Engineer: The target is the HPr-rel-A system PqqD family peptide chaperone from Lamprocystis, possibly just one domain of it: MKGTTPGGDRYLSPADTRVVATWGAESSVYCRRTGDTHLLSILPAELLAMLPPEPTDLETITTRMARSCAQPVTPEWTARIRSMLDELVRLELVDRLPE

The starting binder is this antibody Fv: VH: EVQLVESGGGLVQPGGSLRLSCAASGYDIIDYNMHWVRQAPGKGLEWIGGINALQGETIFSPKFKGRFTISADTSKNTAYLQMNSLRAEDTAVYYCARSGGGNYLDYWGQGTLVTVSS VL: DIQMTQSPSSLSASVGDRVTITCRASSSNSFSKVHWYQQKPGKAPKLLIYSTVVLQSGVPSRFSGSRSGTDFTLTISSLQPEDFATYYCQQYDYSSSLLTFGQGTKVEIK

A model of the two together, with the target as the first chain:
Amino acid sequence: MKGTTPGGDRYLSPADTRVVATWGAESSVYCRRTGDTHLLSILPAELLAMLPPEPTDLETITTRMARSCAQPVTPEWTARIRSMLDELVRLELVDRLPE
Amino acid sequence: EVQLVESGGGLVQPGGSLRLSCAASGYDIIDYNMHWVRQAPGKGLEWIGGINALQGETIFSPKFKGRFTISADTSKNTAYLQMNSLRAEDTAVYYCARSGGGNYLDYWGQGTLVTVSS
Amino acid sequence: DIQMTQSPSSLSASVGDRVTITCRASSSNSFSKVHWYQQKPGKAPKLLIYSTVVLQSGVPSRFSGSRSGTDFTLTISSLQPEDFATYYCQQYDYSSSLLTFGQGTKVEIK
């Protein structure tokens, strides 16, 4: 009965925790919190860029990414977006706020 | 609050030079890219180029390559547009604007007018 | 180089009308995003929509963005007096690192 328990979390990208350092096909992102620089492929970089500083739930994020990429919202799509968000949280580029 | 304030515009003769400044407040310019965009009277927006202030790396629209230089002074939280060999067609309002990883311009300055006329 | 073509270049509309502005990229892929700006006379442009579909904070919900193939659309569902302005689309080309604006669409009161 945890129908949205992982999907009930909210995500945000605080502006002061990242730097976009390069131009081109991939994004080099500096994390101010960790001092690490990460090279992101285009889709995770666009996901990061789409996140506002206000907390946003998984359903909204997946729908926005699907619409912006002209893709349907499917269970496979949602799982892909969740996996990318989990990785961005692990890198401290995104904050996850439990519900 | 994020603010960008351009300065340094004015009247200049053809062949002359001007340096525009974009003073940023409310954030550190090393965290975002800074862009220069101009708009000739009655015309649309035209991107000139941008700088990544952390690394000093610049990119220019092919149209402006060679005559204009973009730089930043992180200690003053300020970006600059150096314009050389100015022509009448360079008459425009010059804006600075910032972008993050999404390459959209979320904050803009008010613009500074450059008039190139003899 | 990517060219962004807006249509129409101008339009006249009445308060309450549904207005649609289209921006077509000369090339695009599934990662392409378009951003929309509003500019009133004598003012700097203001970001309305980023990443094709996301409303910037403080932008009324009557504005929306969408995409179909290489066509990106800004829609105003019920035009208000404060919406008479010029609208620009913008794209970033990852391969060339160039930002490109559309030529603008002026929305005038009928």
């Amino acid at each position: 009965m945890k129908g949205t328990t992982p999907g009930g979390d909210r995500y945000l990208s605080p502006a002061d925790t990242r730097v976009v350092a390069t131009w081109g096909a991939e994004s080099s992102v500096y994390c101010r919190r960790t001092g690490d620089t990460h090279l992101l492929s285009i889709l995770p970089a666009e996901l990061l860029a789409m996140l506002p500083p206000e907390p946003t739930d998984l359903e909204t994020i997946t729908t926005r990414m699907a619409r912006s990429c002209a893709q349907p919202v499917t269970p496979e799509w949602t799982a892909r977006i969740r996996s990318m968000l989990d990785e961005l949280v692990r890198l401290e580029l995104v904050d996850r706020l439990p519900e | 609050e994020v603010q960008l304030v351009e300065s340094g515009g004015g009247l200049v003769q053809p062949g002359g030079s001007l340096r525009l400044s974009c003073a940023a407040s409310g954030y550190d310019i090393i965290d975002y890219n800074m862009h220069w965009v101009r708009q000739a009277p009655g015309k649309g927006l035209e991107w000139i180029g941008g700088i990544n202030a952390l690394q000093g790396e610049t990119i220019f629209s092919p149209k402006f390559k060679g005559r204009f230089t973009i730089s930043a002074d992180t200690s003053k939280n300020t970006a600059y547009l150096q314009m050389n060999s100015l022509r009448a067609e360079d008459t425009a309002v010059y804006y600075c604007a910032r972008s993050g990883g999404g390459n959209y311009l979320d904050y803009w300055g008010q613009g500074t007018l450059v008039t190139v006329s003899s | 180089d990517i060219q962004m073509t807006q249509s129409p270049s101008s339009l006249s509309a009445s308060v309450g009308d549904r207005v649609t502005i289209t921006c077509r990229a000369s090339s695009s892929n599934s990662f392409s995003k378009v951003h929309w700006y509003q500019q009133k006379p004598g003012k700097a442009p203001k970001l309305l929509i980023y990443s094709t579909v996301v409303l910037q904070s403080g932008v009324p919900s009557r504005f929306s963005g969408s995409r179909s193939g290489t066509d990106f659309t800004l829609t105003i569902s019920s035009l208000q007096p404060e919406d008479f302005a010029t609208y620009y689309c913008q794209q970033y080309d990852y391969s060339s690192s160039l930002l490109t604006f559309g030529q603008g669409t002026k929305v005038e009161i009928k």

How does it sit?

Analyst: All structures and binding outcomes here are computed, not measured. Numbering runs sequentially along each chain, and residues without a VH or VL label are the target's.

VH N33, VH H35, VH I59 and VL S97 surround W23 in a target loop, and VH D31 forms a salt bridge with R32. VL covers two helical stretches, I42 to M50 and R64 to S68.

Engineer: What does VH I30F + VL Y50E do to binding?

Analyst: Predicted binding becomes much weaker. VH I30 only grazes R32, while the framework residue VL Y50 rests against M50. Putting a charge beside methionine may be costly, but the mutant cannot be placed with confidence, and neither mutation can be singled out.

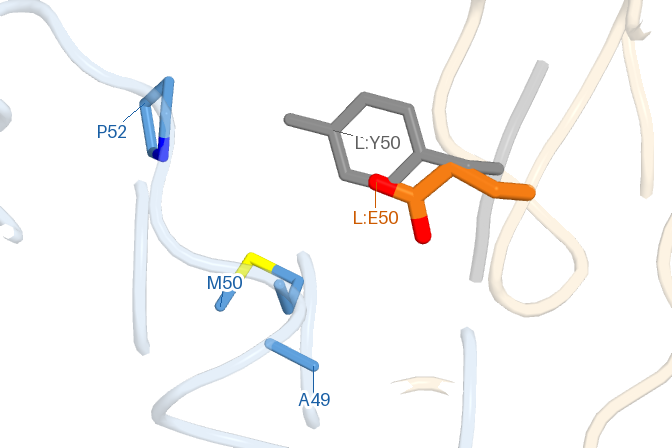
VL Y50E near target A49, M50 and P52, with the old side chain gray, the new one orange and the target blue. In every panel, a dashed line is a polar contact in that particular model; only those that persist from model to model count as bonds in the text.

Engineer: Should I expect VH D28S to boost binding?

Analyst: No, expect essentially no change. Neither aspartate nor serine makes a lasting contact from this CDR-H1 position. The parent sequence stays.

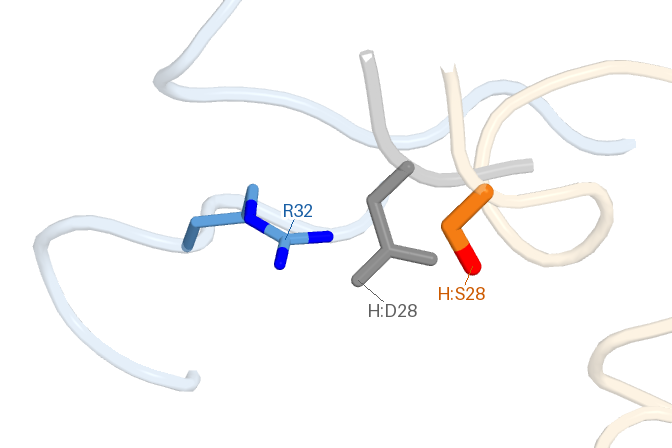
VH D28S with target R32.

Engineer: Does VH N33Q compromise recognition of the target?

Analyst: Yes, predicted recognition suffers. Glutamine keeps this CDR-H1 position against W23 and adds a hydrogen bond to the T22 backbone, but VH N52 loses its bond to the A21 backbone. The longer side chain may disturb a close fit.

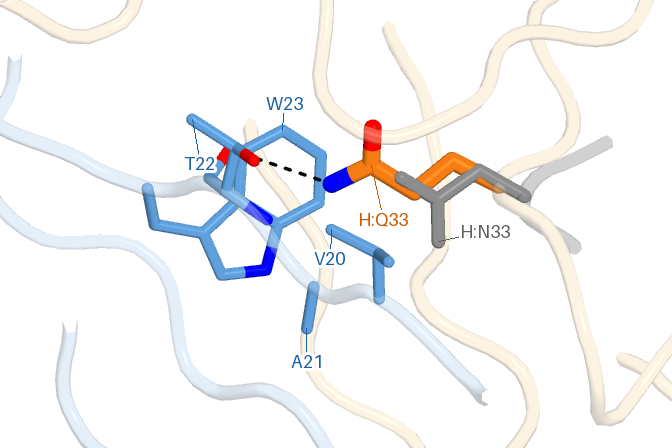
VH N33Q beside target V20, A21, T22 and W23.

Engineer: Would you expect VL L99F to help the binder engage?

Analyst: Yes, it should help, and it enters the parent sequence. Leucine at this CDR-L3 position has no consistent contact, and phenylalanine just brushes W23. The larger ring may fill space near the tryptophan, though so light a touch hardly explains the gain.

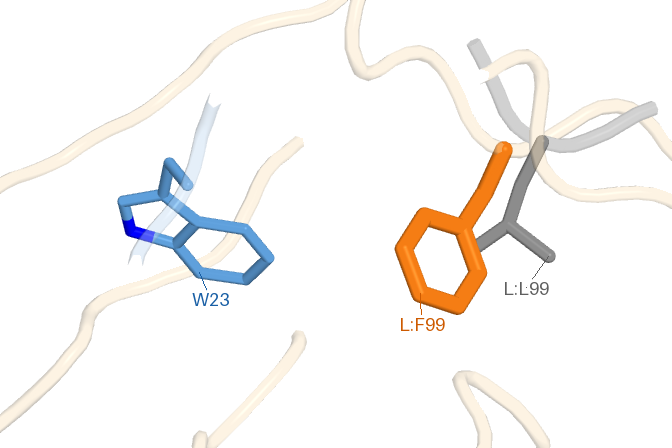
VL L99F with target W23.

Engineer: I need a binder at least as good as the parent sequence. Does VL F31Y clear that bar?

Analyst: Yes, it is predicted to match it, though it is not adopted. Either ring in CDR-L1 lies against the hydrophobic I42 and L43, and the hydroxyl adds no evident bond.

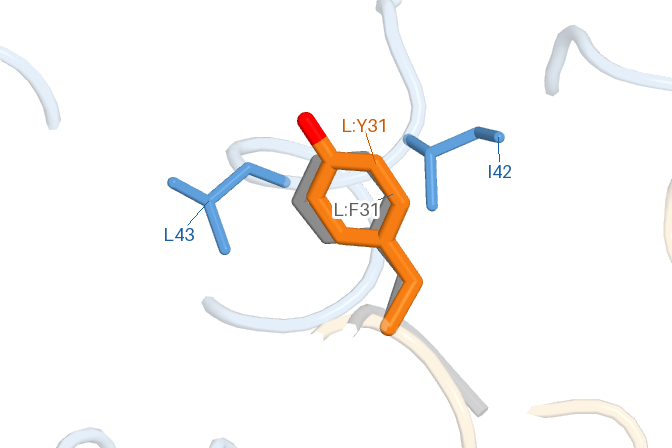
VL F31Y beside target I42 and L43.

Engineer: What follows from VH G101I + VH N103R?

Analyst: Modelled binding becomes stronger, and both CDR-H3 mutations are carried forward. VH G101 only skims V19, A21 and A49, whereas isoleucine settles against S27, L48 and A49. VH N103 has no steady partner, whereas arginine hydrogen-bonds to S27 and the backbone of T22, G24 and E26. VL R67 also reaches A70. Added hydrophobic packing and hydrogen bonding are both plausible causes, and this mutant cannot separate them.

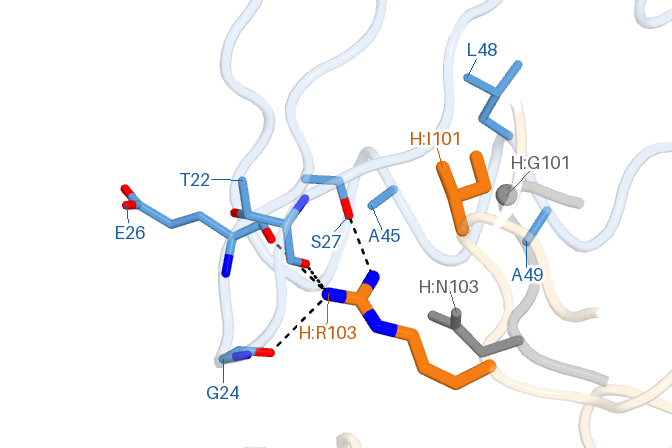
VH G101I + VH N103R among target T22, G24, E26, S27, A45, L48 and A49.

Engineer: Is VH R103L likely to boost binding?

Analyst: No, expect a decline. Leucine loses all of the arginine's hydrogen bonds and merely grazes A21 and W23, while VL K33 comes away from E46. This site seems to need a long side chain that donates hydrogen bonds, so arginine stays.

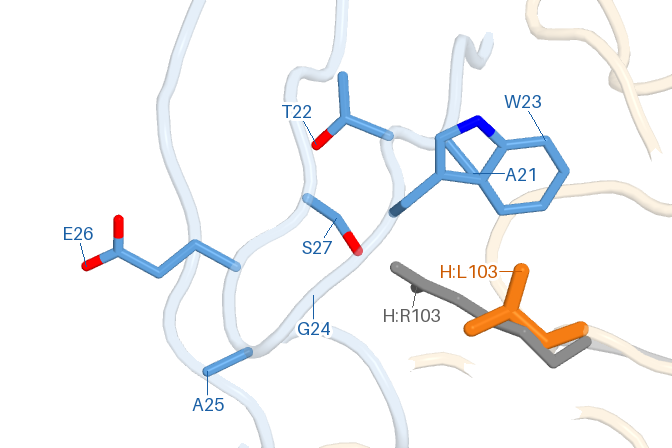
VH R103L along the target stretch from A21 to S27.

Engineer: Does VL K33P impair recognition?

Analyst: No, predicted recognition improves, and proline joins the parent sequence. The CDR-L1 lysine lies against E46 and S68 without forming a salt bridge, and proline keeps only the E46 contact. VH I101 gains V29, VL F31 gains C69, and VH Y104 bonds to the A49 backbone, while VL V53 leaves S68 and VL V54 leaves M50. A compact, rigid residue may let the surrounding loops seat better.

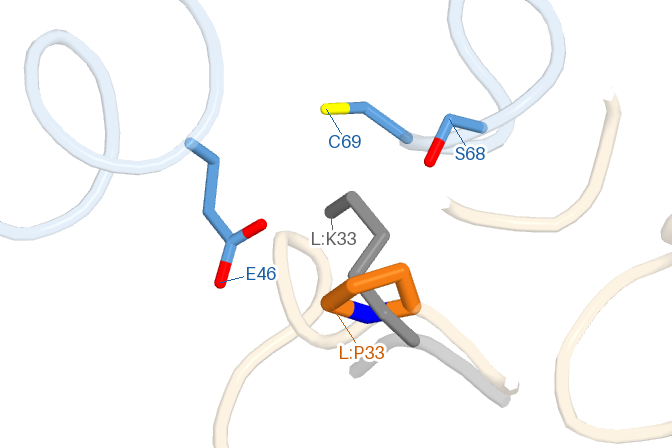
VL K33P near target E46, S68 and C69.

Engineer: Would VL V53R help engagement?

Analyst: No, it should hinder it severely. The CDR-L2 valine nestles against target R64 and R67. Arginine loses R64 and brings its positive charge close to target R67, so repulsion is a likely cause. The bond from VH Y104 to A49 also goes.

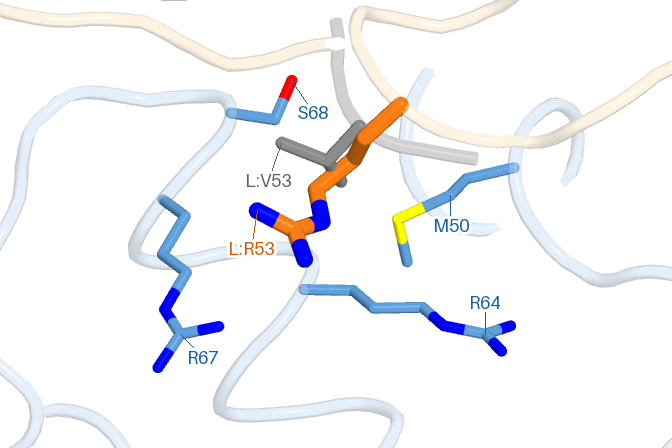
VL V53R with target M50, R64, R67 and S68.

Engineer: Does VL V53A + VL Y94A at least equal the parent sequence?

Analyst: No, the prediction falls far short. VL A53 keeps target R67 but loses R64. In CDR-L3, VL Y94 contacts A25, I42 and E46 and hydrogen-bonds to E46, while alanine retains only A25. Bonds from VH R103 to G24 and VL T52 to S68 vanish too. VL S51 gains a bond to E46 and VL V54 regains M50, apparently too little to offset trimming two contact residues.

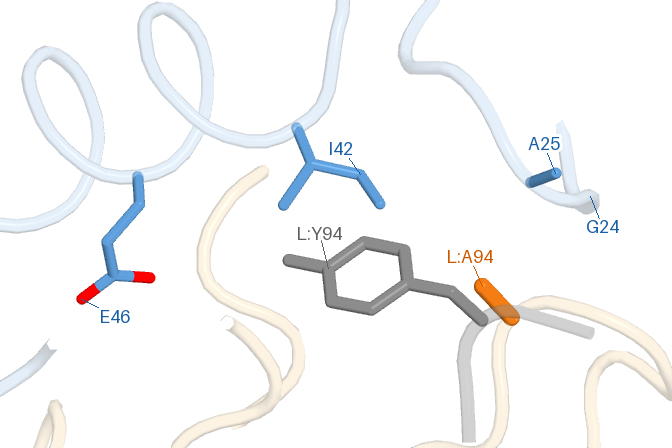
VL Y94A with target G24, A25, I42 and E46.

Engineer: What consequence does VL S97G have?

Analyst: Practically none for predicted binding, so serine stays. Its hydrogen bond from CDR-L3 to the G24 backbone gives way to a faint contact with W23. The bond seems dispensable, perhaps because other residues also hold G24.

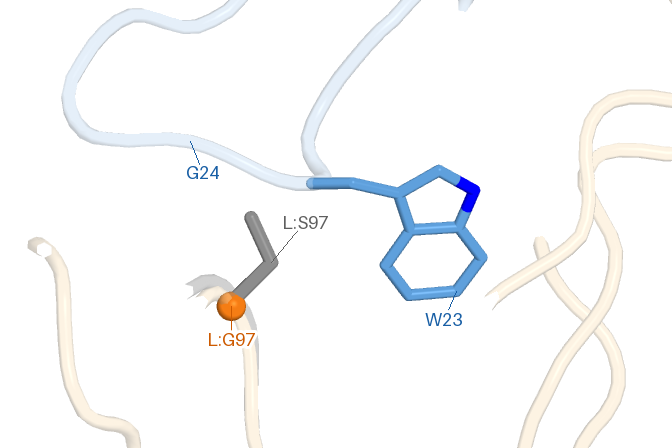
VL S97G beside target W23 and G24.

Engineer: Should VH Y32S give a boost?

Analyst: No, expect about the same binding, and tyrosine stays. It has no regular contact from CDR-H1, and serine only brushes V19 and V20. VH R103 picks up A21 while VH I101 loses V29.

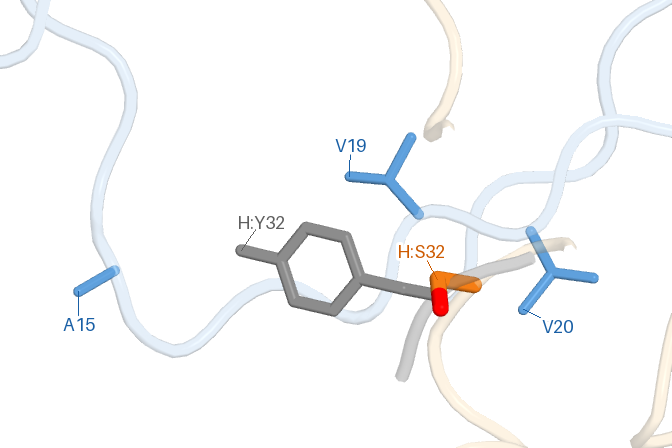
VH Y32S near target A15, V19 and V20.

Engineer: Does VH E57Y compromise recognition?

Analyst: No, recognition looks unaffected in the model, and the mutation is not kept. In the parent sequence, this CDR-H2 glutamate lies against W23 and makes a backbone hydrogen bond with it. Tyrosine keeps only the packing, which may make up for the lost bond.

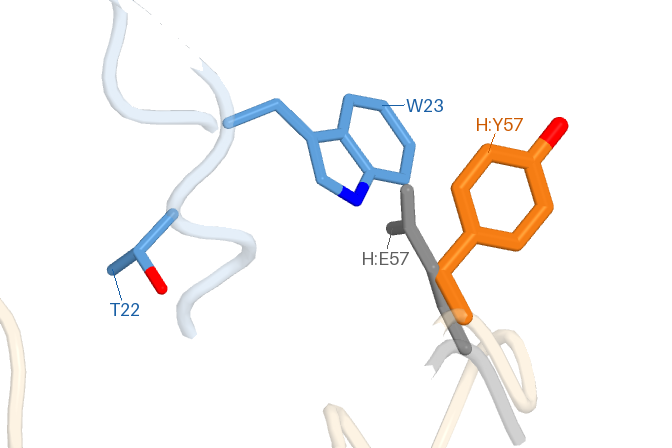
VH E57Y beside target T22 and W23.

Engineer: Would you expect VH D31E to help?

Analyst: No, predicted engagement is little changed, so aspartate remains. The longer acid moves its salt bridge from R32 to R18, apparently an even trade. VH N33 gains contact with A21 and VL Y92 with G24, while VH I101 loses V29.

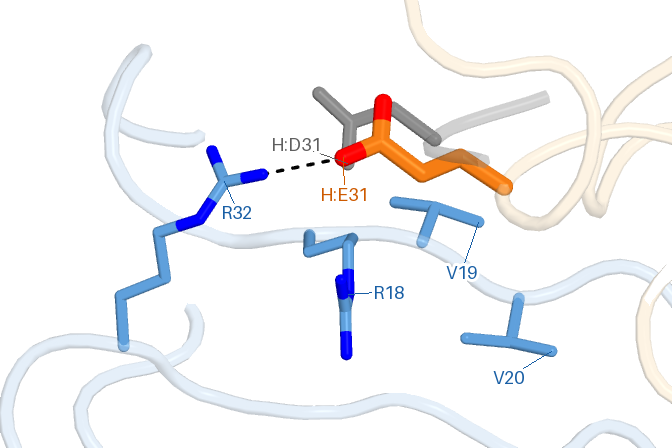
VH D31E with target R18, V19, V20 and R32.

Engineer: Does VH R103G + VL Y94A hold the level of the parent sequence?

Analyst: No, it is predicted to fall short. Glycine gives up the arginine's bonds to T22, G24 and S27. Alanine touches A25 and I42 and makes a backbone bond with A25, but loses E46, and VL T52 loses its bond to S68. Either mutation could contribute. The drop is smaller than with VL V53A + VL Y94A, hinting that the valine matters in that pair.

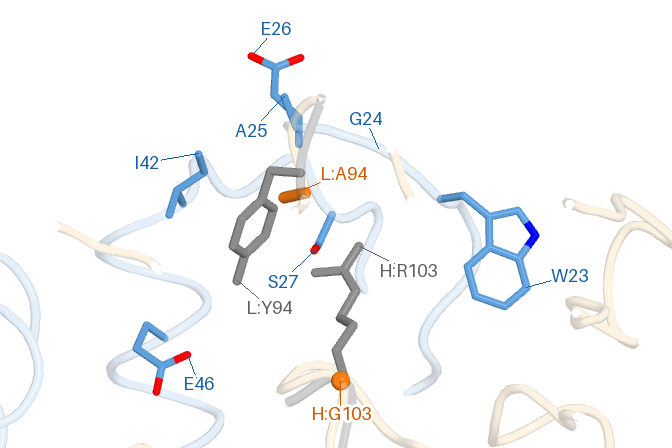
VH R103G + VL Y94A with target W23 to S27, I42 and E46.

Engineer: How does VH I51L affect binding?

Analyst: Computed binding is about the same, and isoleucine stays. Both isomers sit in CDR-H2 at the very edge of W23. VH I101 loses S27 and VH R103 loses its G24 bond, at no evident cost.

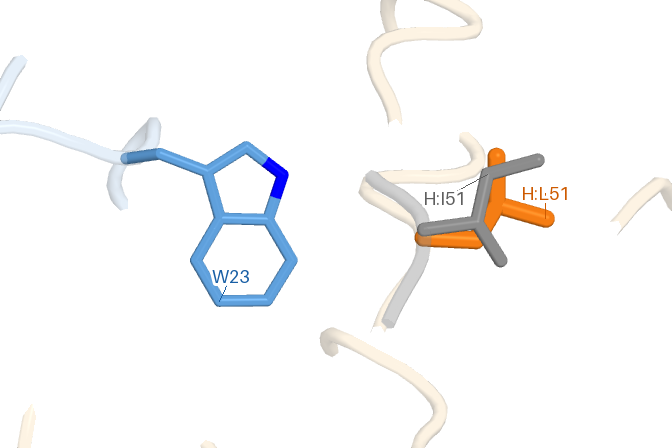
VH I51L with target W23.

Engineer: Should I expect a boost from VL P33S + VL Y94F?

Analyst: No, expect a decline. Serine replaces the proline's packing on E46 with a hydrogen bond. Phenylalanine keeps A25 and I42 and adds a backbone bond with A25, but lacks the hydroxyl and loses E46. Bonds from VH Y104 to A49 and VL T52 to S68 also disappear. The cause could be the lost rigidity, the lost hydroxyl or both.

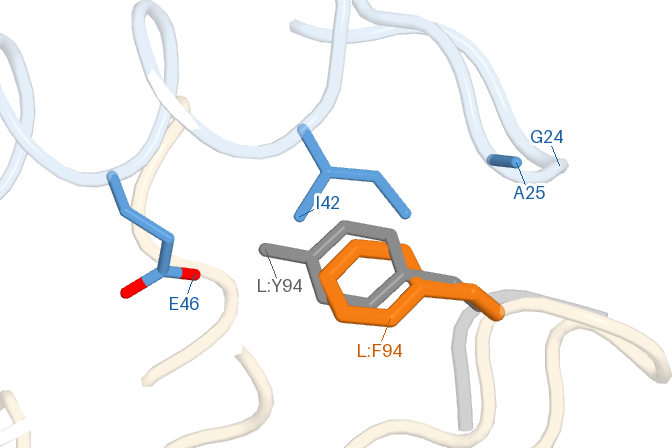
VL Y94F with target G24, A25, I42 and E46.

Engineer: Which design comes out best overall?

Analyst: The one carrying VH G101I + VH N103R + VL K33P + VL L99F. It has a confidently modelled interface and is predicted to bind far better than the starting design.

Its sequence is: VH: EVQLVESGGGLVQPGGSLRLSCAASGYDIIDYNMHWVRQAPGKGLEWIGGINALQGETIFSPKFKGRFTISADTSKNTAYLQMNSLRAEDTAVYYCARSGIGRYLDYWGQGTLVTVSS VL: DIQMTQSPSSLSASVGDRVTITCRASSSNSFSPVHWYQQKPGKAPKLLIYSTVVLQSGVPSRFSGSRSGTDFTLTISSLQPEDFATYYCQQYDYSSSLFTFGQGTKVEIK

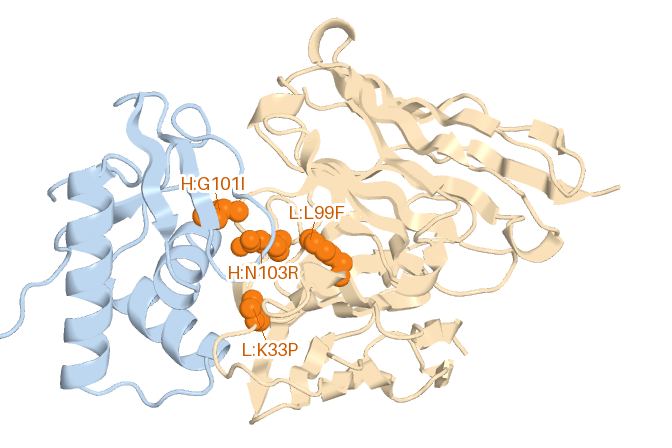
The whole final complex, with the target pale blue, the binder pale orange and the side chains that differ from the start as orange spheres.

Engineer: So what does this target want from a binder?

Analyst: The predictions favor enclosing W23, with asparagine rather than glutamine at VH 33 and phenylalanine nearby at VL 99. They favor arginine at VH 103 to bond to S27 and the neighboring loop backbone, alongside hydrophobic isoleucine at VH 101 against V29, A45, L48 and A49.

On the helices, they favor an aromatic ring at VL 31 over I42 and L43, proline at VL 33 beside E46, and uncharged valine at VL 53 against target R64 and R67. Tyrosines at VL 50, on M50, and VL 94, bonding to E46, look worth keeping, although neither is changed on its own. VH 28, 31, 32, 51 and 57 and VL 97 tolerate the substitutions tried.

Above all, the predictions argue against a positive charge at VL 53, shrinking VL 53 and VL 94 together, pairing VH I30F with VL Y50E, and stripping the hydrogen-bond donors from VH 103.